User: A tyrosine stands out on one helix of this target, offering a broad aromatic ring with a polar tip. What protein is it part of, and what is the starting binder?

Model: It belongs to an HxlR family transcriptional regulator from Bacilli, and the sequence may cover just one domain. The binder is a 66-residue minibinder. All structures and outcomes here are computed, not measured, so they may be mistaken.

Target: MLTLEELMHRALANSANCDNTKNPLKPVFRIFQGKWKNQVLFEIIALNNARFGQLSRAIPTITNTMLSSTLRELEKDGLITRTQFNEIPPHVEYSITKKGEGLLAVYYEMYKWSIKYNLE

Starting binder: SKLSLEEIIEKAEKNPRVRKIARFLERELREIKKNGGSEEDEEILLEFFRFMARQFGQDEFWEELQ

Backbone model:
């Protein structure tokens, strides 16, 4: 447990380094924007080692163009890893990262908050 | 039959589609028990699992636990 002095020291250090335009939640909000990011992410969590075709079949309403761009965004965000296997025929698998798995805790806190305030 | 949350988690770890969620639930259950959590805390955690399993199309898995 942090003492009050330790908390104040952290706050002062953070303030001294803070850019007023920098919002540490902005990248988080970006993750939750977009029609397809959450759904694709959940399928990768469930499949563990997902191939493009598996994801396309699991989400029949997504186009291949949108799936490809969504996967690229998730990889850029560090939520998934793309691995190419040099076998015959070669294939690509998408896997959740530790960072991506960590979103489960965020979803859980959001879920509890939503239930508490009846946001349905 | 009524399964405990621990038993539900154990069964979920054997299902590849919900295994990562089950491991998350196990960690959260340990924190609830460590902090003297209530039966309500465990119920909310179970309801979250049901919600997540439904998102992954695992309604059959959930029904098998009933």
């Amino acid at each position: 447990m942090l003492t009050l002095e330790e908390l104040m020291h952290r706050a002062l250090a953070n303030s001294a380094n803070c850019d007023n335009t920098k919002n540490p939640l902005k990248p988080v909000f970006r993750i939750f924007q977009g029609k397809w990011k959450n759904q694709v992410l959940f399928e990768i969590i469930a499949l563990n080692n997902a191939r493009f075709g598996q994801l396309s079949r699991a989400i029949p309403t997504i186009t291949n163009t949108m799936l490809s761009s969504t996967l690229r965004e998730l990889e850029k965000d560090g939520l998934i890893t793309r691995t190419q296997f040099n076998e015959i025929p070669p294939h690509v698998e998408y896997s959740i990262t530790k960072k991506g798995e960590g979103l489960l805790a965020v979803y859980y806190e959001m879920y509890k908050w939503s239930i508490k305030y009846n946001l349905e | 039959s009524k399964l405990s949350l621990e038993e539900i988690i154990e069964k979920a770890e054997k299902n590849p589609r919900v295994r990562k969620i089950a491991r998350f639930l196990e960690r959260e259950l340990r924190e609830i028990k460590k902090n003297g959590g209530s039966e309500e805390d465990e119920e909310i955690l179970l309801e979250f699992f049901r919600f997540m399993a439904r998102q992954f199309g695992q309604d059959e898995f959930w029904e098998e636990l009933q």

That tyrosine is the target's Tyr108. Phe24 and Glu28 from the binder's second helix meet it, as do Leu45 and Phe48 from the third. Nearby, the binder's Arg17 forms a salt bridge with the target's Glu43. Every mutation is in the binder and is made on the running best, initially the starting design.

User: What happens with phenylalanine in place of Pro16 and tyrosine in place of Leu45?

Model: The design ranks far lower. Pro16, in a loop, originally grazes the target's Ala46, and Leu45 rests against its Tyr108. The mutant has no reliable predicted placement, so crowding by the larger rings is only a guess.

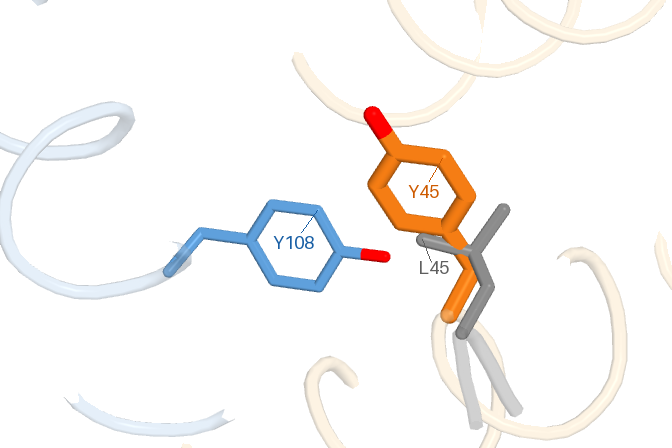
Tyrosine in place of Leu45 beside the target's Tyr108, with the old side chain gray, the new one orange and target residues blue. The close-ups each come from a single predicted structure, whose polar contacts are dashed; the text goes by what most predictions agree on, which may be fewer bonds.

User: And glutamine in place of Pro16, with tryptophan in place of Glu47?

Model: This comes out behind in the prediction. Gln16 brushes the target's Ala46 and Leu47, while Trp47 lies against its Tyr111, which the glutamate only skims. The added contact doesn't explain the loss, though removing proline may loosen the loop.

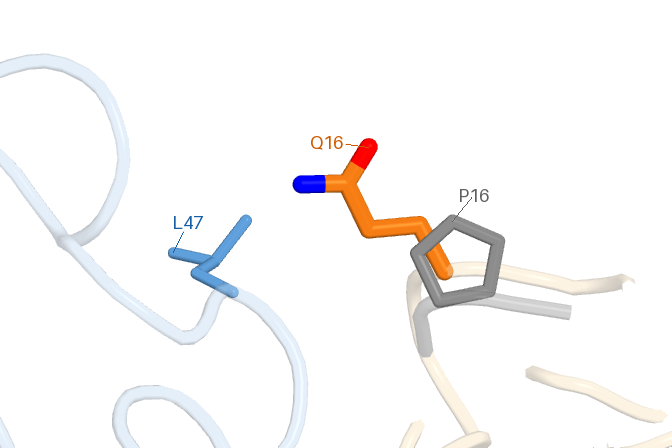
Glutamine in place of Pro16, near the target's Leu47.

User: What about arginine in place of Lys20 and histidine in place of Glu28?

Model: The pair underperforms in silico. Lys20 lies along the target's Ile45, Ile96 and Glu101 and hydrogen-bonds to its Asn48. Arginine adds a salt bridge to Glu101 and a hydrogen bond to the Ile45 backbone, but leaves Ile96. His28 still meets the target's Tyr108. Perhaps lysine's slimmer tip fits better, though either mutation could be responsible.

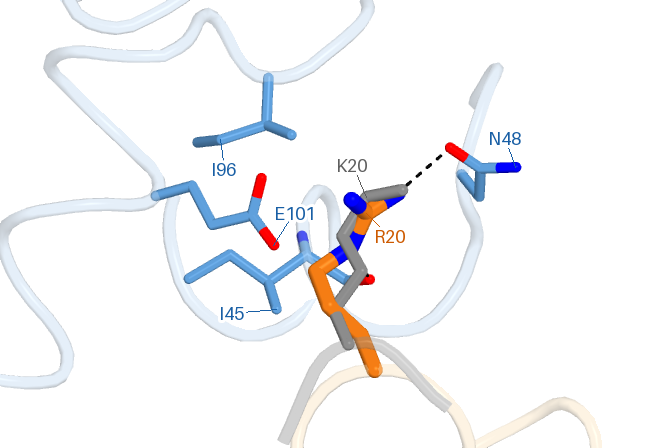
Arginine in place of Lys20, with the target's Ile45, Asn48, Ile96 and Glu101.

User: How does lysine in place of Leu45 fare with proline in place of Glu47?

Model: By the model, it is much less likely to bind. The original residues reach the target's Tyr108 and Tyr111 respectively, but the mutant's position is too uncertain to describe. Lysine brings charge to a hydrophobic contact and proline disrupts helices, so both are suspects.

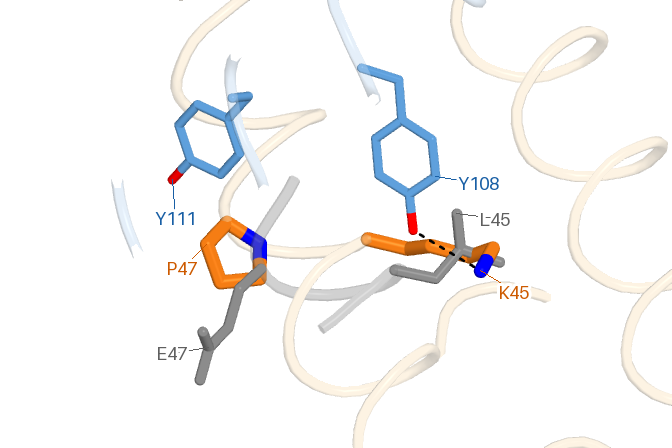
Lysine in place of Leu45 and proline in place of Glu47, near the target's Tyr108 and Tyr111.

User: Suppose we put lysine in place of Asp41, glutamate in place of Ile44 and serine in place of Arg54?

Model: The ranking hardly moves. Position 41 skims the target's Tyr108 with either charge. Position 44 trades a faint touch on the target's Tyr111 for one on Tyr108, staying near Lys112, and position 54 has no lasting contact. These look like tolerant positions at or beyond the rim.

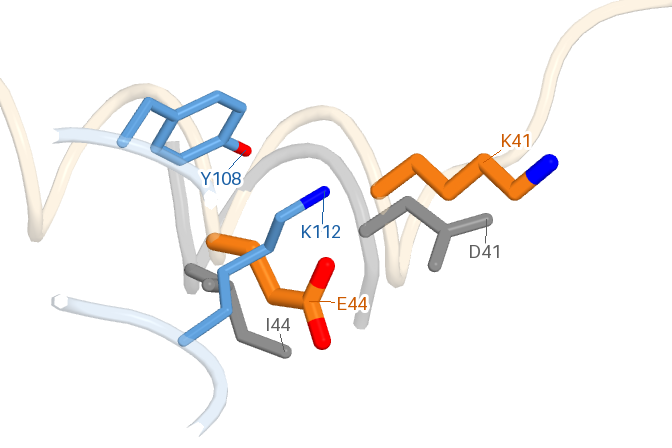
Glutamate in place of Ile44 and lysine in place of Asp41, near the target's Tyr108 and Lys112.

User: What of tyrosine in place of Phe48 and methionine in place of Phe56?

Model: This design ranks higher and becomes the running best. Tyr48 keeps the ring's contacts with the target's Tyr107, Tyr108 and Tyr111, and adds hydrogen bonds to the backbone of its Leu104 and Tyr108. Phe56 lies on the target's Phe42 and Ala46, whereas Met56 reaches Ile45 and Ala46. Flexible methionine may suit that hydrophobic patch, but the two effects can't be separated.

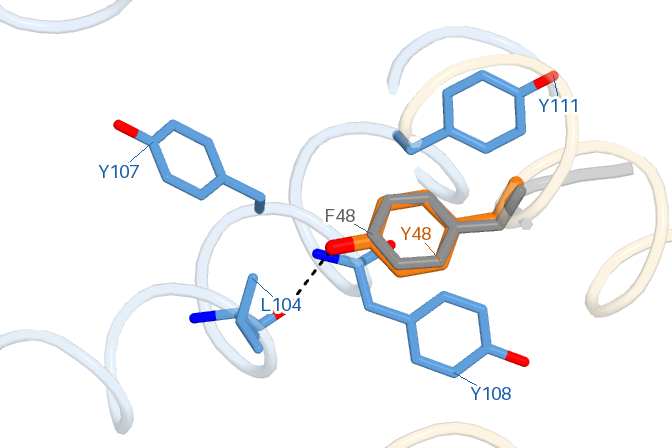
Tyrosine in place of Phe48, among the target's Leu104, Tyr107, Tyr108 and Tyr111.

User: On that background, what about tyrosine in place of Leu45 and threonine in place of Glu47?

Model: They are expected to hurt badly. Leu45's contact with the target's Tyr108 and Glu47's light touch on its Tyr111 give way to a complex the model can't place reliably. Tyr45 now features in a large loss with different partners, suggesting that leucine's size and shape matter.

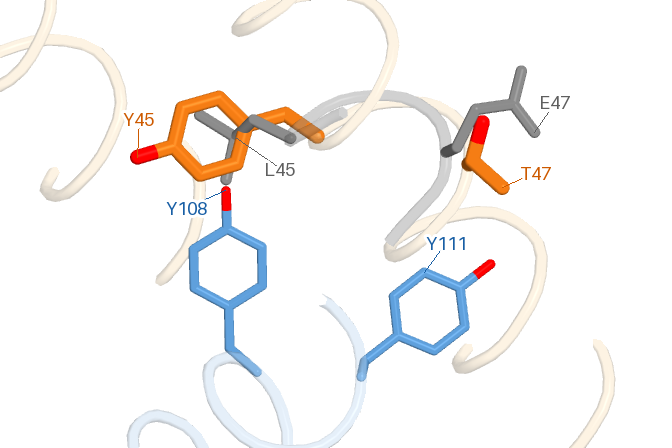
Tyrosine in place of Leu45 and threonine in place of Glu47, near the target's Tyr108 and Tyr111.

User: And phenylalanine back in place of Tyr48, with alanine in place of Gln58?

Model: That comes out ahead in the prediction and is the new running best, with Met56 retained. Phe48 gives up the backbone hydrogen bonds but still nestles among the target's Tyr107, Tyr108 and Tyr111, so the hydroxyl appears dispensable. Position 58 stays clear of the target, though alanine might stabilize the binder's fourth helix.

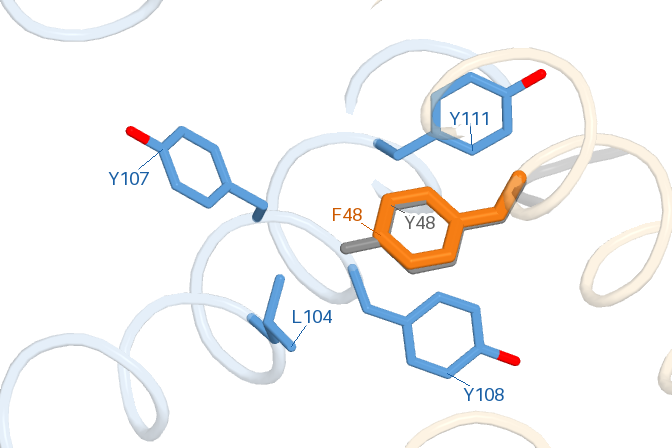
Phenylalanine in place of Tyr48, among the target's Leu104, Tyr107, Tyr108 and Tyr111.

User: How about leucine in place of Ile21, valine in place of Leu25 and serine in place of Arg54?

Model: The design outperforms the running best in silico, and all three mutations carry forward. Ile21 presses on the target's Leu104, which Leu21 merely grazes, and positions 25 and 54 make no persistent contact before or after. The interface doesn't account for the gain, which may arise within the binder's own fold.

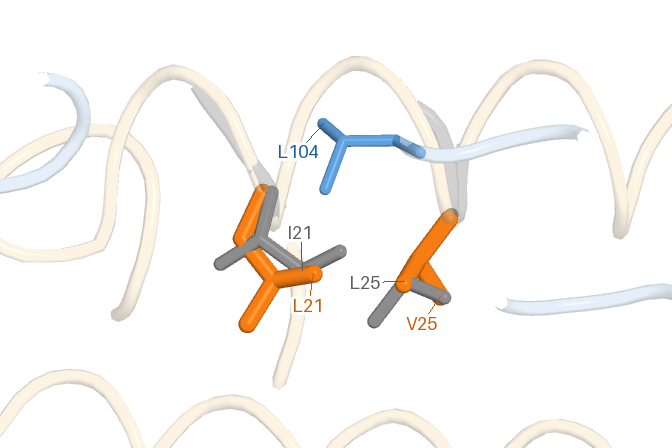
Leucine in place of Ile21 and valine in place of Leu25, with the target's Leu104.

User: What does proline in place of Glu39 do alongside glutamate in place of Ile44?

Model: The prediction is essentially unchanged. Ile44 lightly touches the target's Tyr111 and Lys112, while Glu44 settles against Lys112 with no evident benefit. Position 39 is off the interface, near the start of the third helix, where proline is generally easier to accommodate.

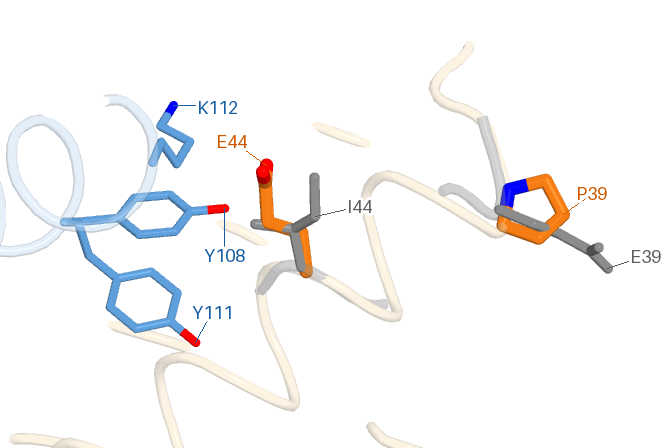
Glutamate in place of Ile44 and proline in place of Glu39, with the target's Tyr108, Tyr111 and Lys112.

User: And glutamate in place of Arg23, with alanine in place of Lys34?

Model: It ranks about level. Neither second-helix position engages the target, before or after. Elsewhere, the binder's Lys20 exchanges its hydrogen bond to the target's Asn48 for a salt bridge with Glu101, apparently an even trade.

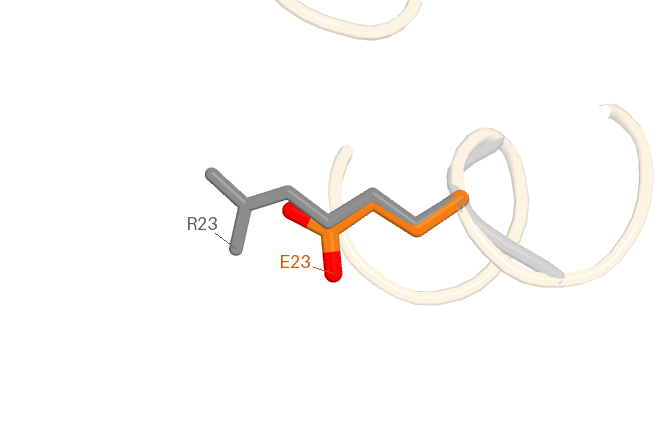
Glutamate in place of Arg23, with no target residue close enough to draw.

User: What about proline in place of Glu39 and alanine in place of Asp59?

Model: These are expected to make little difference. Old and new side chains alike stay off the target, so removing these negative charges costs no contact.

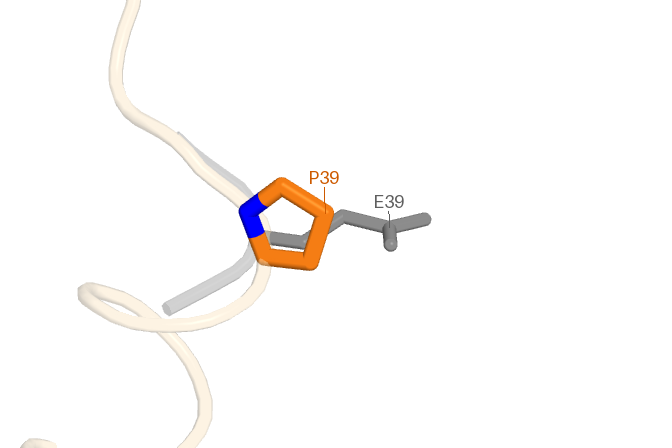
Proline in place of Glu39, with no target residue within drawing range.

User: Take arginine in place of Lys20, leucine in place of Phe24 and isoleucine in place of Phe48. What then?

Model: The design falls far behind in the prediction, and the binder shifts on the target. Phe24 spans the target's Leu104, Ala105 and Tyr108, but Leu24 reaches only Glu101 and Leu104. Ile48 loses the target's Tyr111, and Arg20 moves from its Ile96 and Glu101 toward Ala46.

New contacts form, including a salt bridge from the binder's Arg27 to the target's Glu101, but the binder's Glu28 and Phe51 leave Tyr108 and Tyr111 respectively. The two lost rings plausibly hold the binder in register.

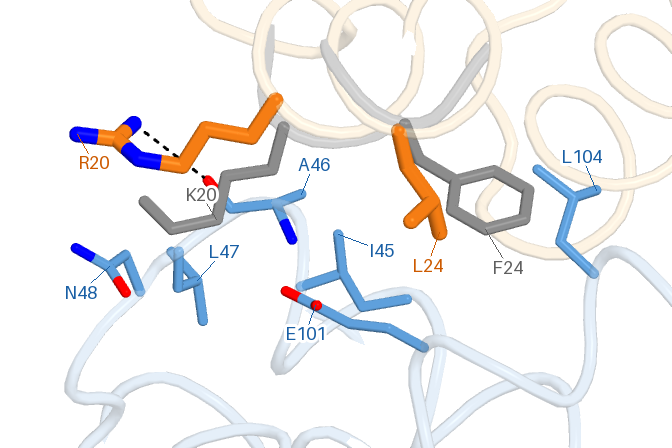
Arginine in place of Lys20 and leucine in place of Phe24, with the old binder overlaid on the new pose near the target's Ile45, Ala46, Asn48, Glu101 and Leu104.

User: What about proline in place of Glu39, glutamate in place of Ile44 and serine in place of Glu64?

Model: By the model, this is about as likely to bind as the running best. Glu44 again leans on the target's Lys112 where isoleucine only brushes it, and positions 39 and 64 remain outside the interface.

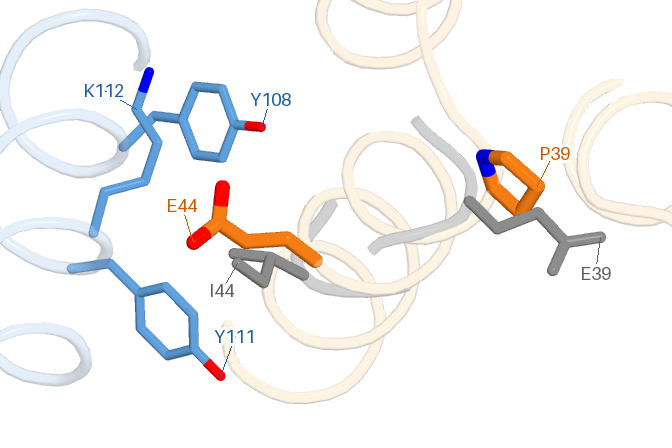
Glutamate in place of Ile44 and proline in place of Glu39, shown with the target's Tyr108, Tyr111 and Lys112.

User: And alanine in place of Lys34, with glutamine in place of the binder's Glu43?

Model: It performs much the same in silico. Neither position holds a contact with the target in either form, and both replacements are comfortable in helices.

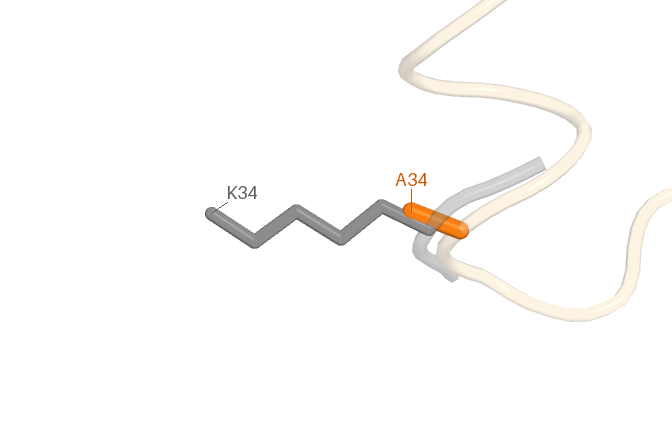
Alanine in place of Lys34, too far from the target for any of its residues to be drawn.

User: How do phenylalanine in place of Ile32 and valine in place of Met56 fare?

Model: They rank far lower. Phe32 loses isoleucine's light touch on the target's Tyr108. Met56, which in the running best covers the target's Phe42 and Ile45, gives way to a valine meeting Phe42, Glu43 and Ala46. The binder's Arg17 also leaves Ala46. Valine may be too short for this patch, or Phe32 may strain the fold.

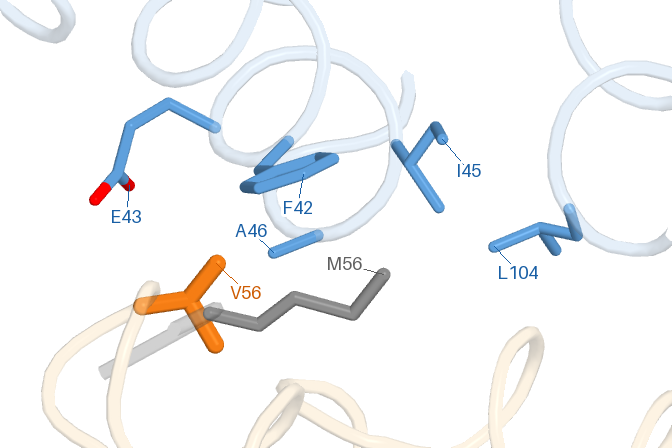
Valine in place of Met56, near the target's Phe42, Glu43, Ile45 and Ala46.

User: What about arginine in place of Ile44 and valine in place of Phe48?

Model: The pair underperforms by a wide margin in silico. Val48 keeps the target's Tyr108 and Tyr111 but no longer reaches Tyr107, and a new contact between the binder's Met52 and the target's Leu104 evidently doesn't compensate. Arg44 lies closer against the target's Lys112 than isoleucine does, so like charges may contribute too.

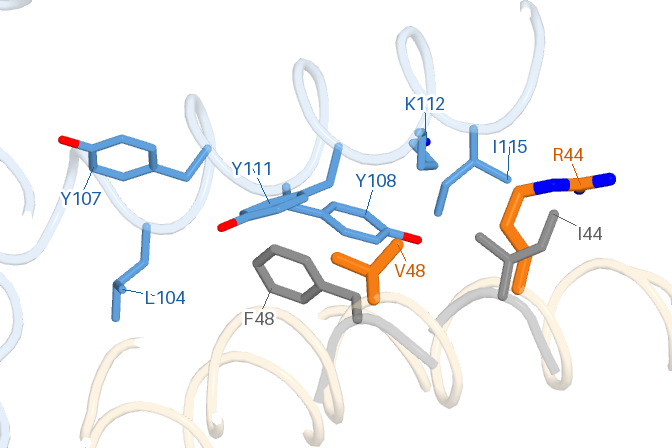
Valine in place of Phe48 and arginine in place of Ile44, near the target's Tyr107, Tyr108, Tyr111 and Lys112.

User: And histidine in place of Leu45, with valine in place of Phe48?

Model: This is expected to hurt greatly. His45 keeps leucine's contact with the target's Tyr108, adds a hydrogen bond to it and reaches Lys112, but Val48 again misses Tyr107. The binder's Lys20 leaves the target's Ile96, and its Glu28 approaches the like-charged Glu109. Extra polar bonding seems a poor substitute for hydrophobic fit here.

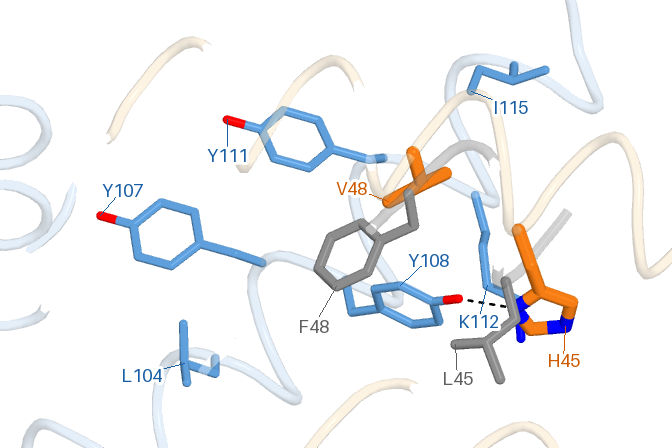
Valine in place of Phe48 and histidine in place of Leu45, near the target's Tyr107, Tyr108, Tyr111 and Lys112.

User: Which design is best overall?

Model: The one carrying Leu21, Val25, Ser54, Met56 and Ala58. It ranks far higher than the start, and its interface is predicted with confidence.

Best design: SKLSLEEIIEKAEKNPRVRKLARFVERELREIKKNGGSEEDEEILLEFFRFMASQMGADEFWEELQ

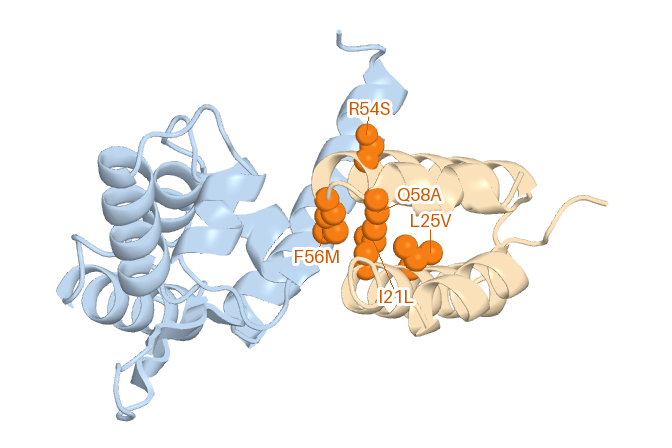
The whole final complex, with the target pale blue, the binder pale orange and side chains that differ from the start as orange spheres.

User: So what does this target want from a binder?

Model: The predictions favor hydrophobic cover for the target's Tyr107, Tyr108 and Tyr111. That means an aromatic ring at binder position 48, phenylalanine at 24 and leucine at 45, with Phe51 against Tyr111. The target's Phe42 and Ile45 form another patch, served by the binder's Met52 and a long hydrophobic side chain such as Met56. At the polar edge, the best design pairs its Arg17 with the target's Glu43 and its Lys20 with Asn48.

Since mutations always come in combination, each preference is an inference. The predictions disfavor designs with valine or isoleucine at 48, valine at 56, arginine at 20, or tyrosine, lysine or histidine at 45. Many positions away from the target tolerate change, and added hydrogen bonds or salt bridges do not reliably make up for lost hydrophobic contact.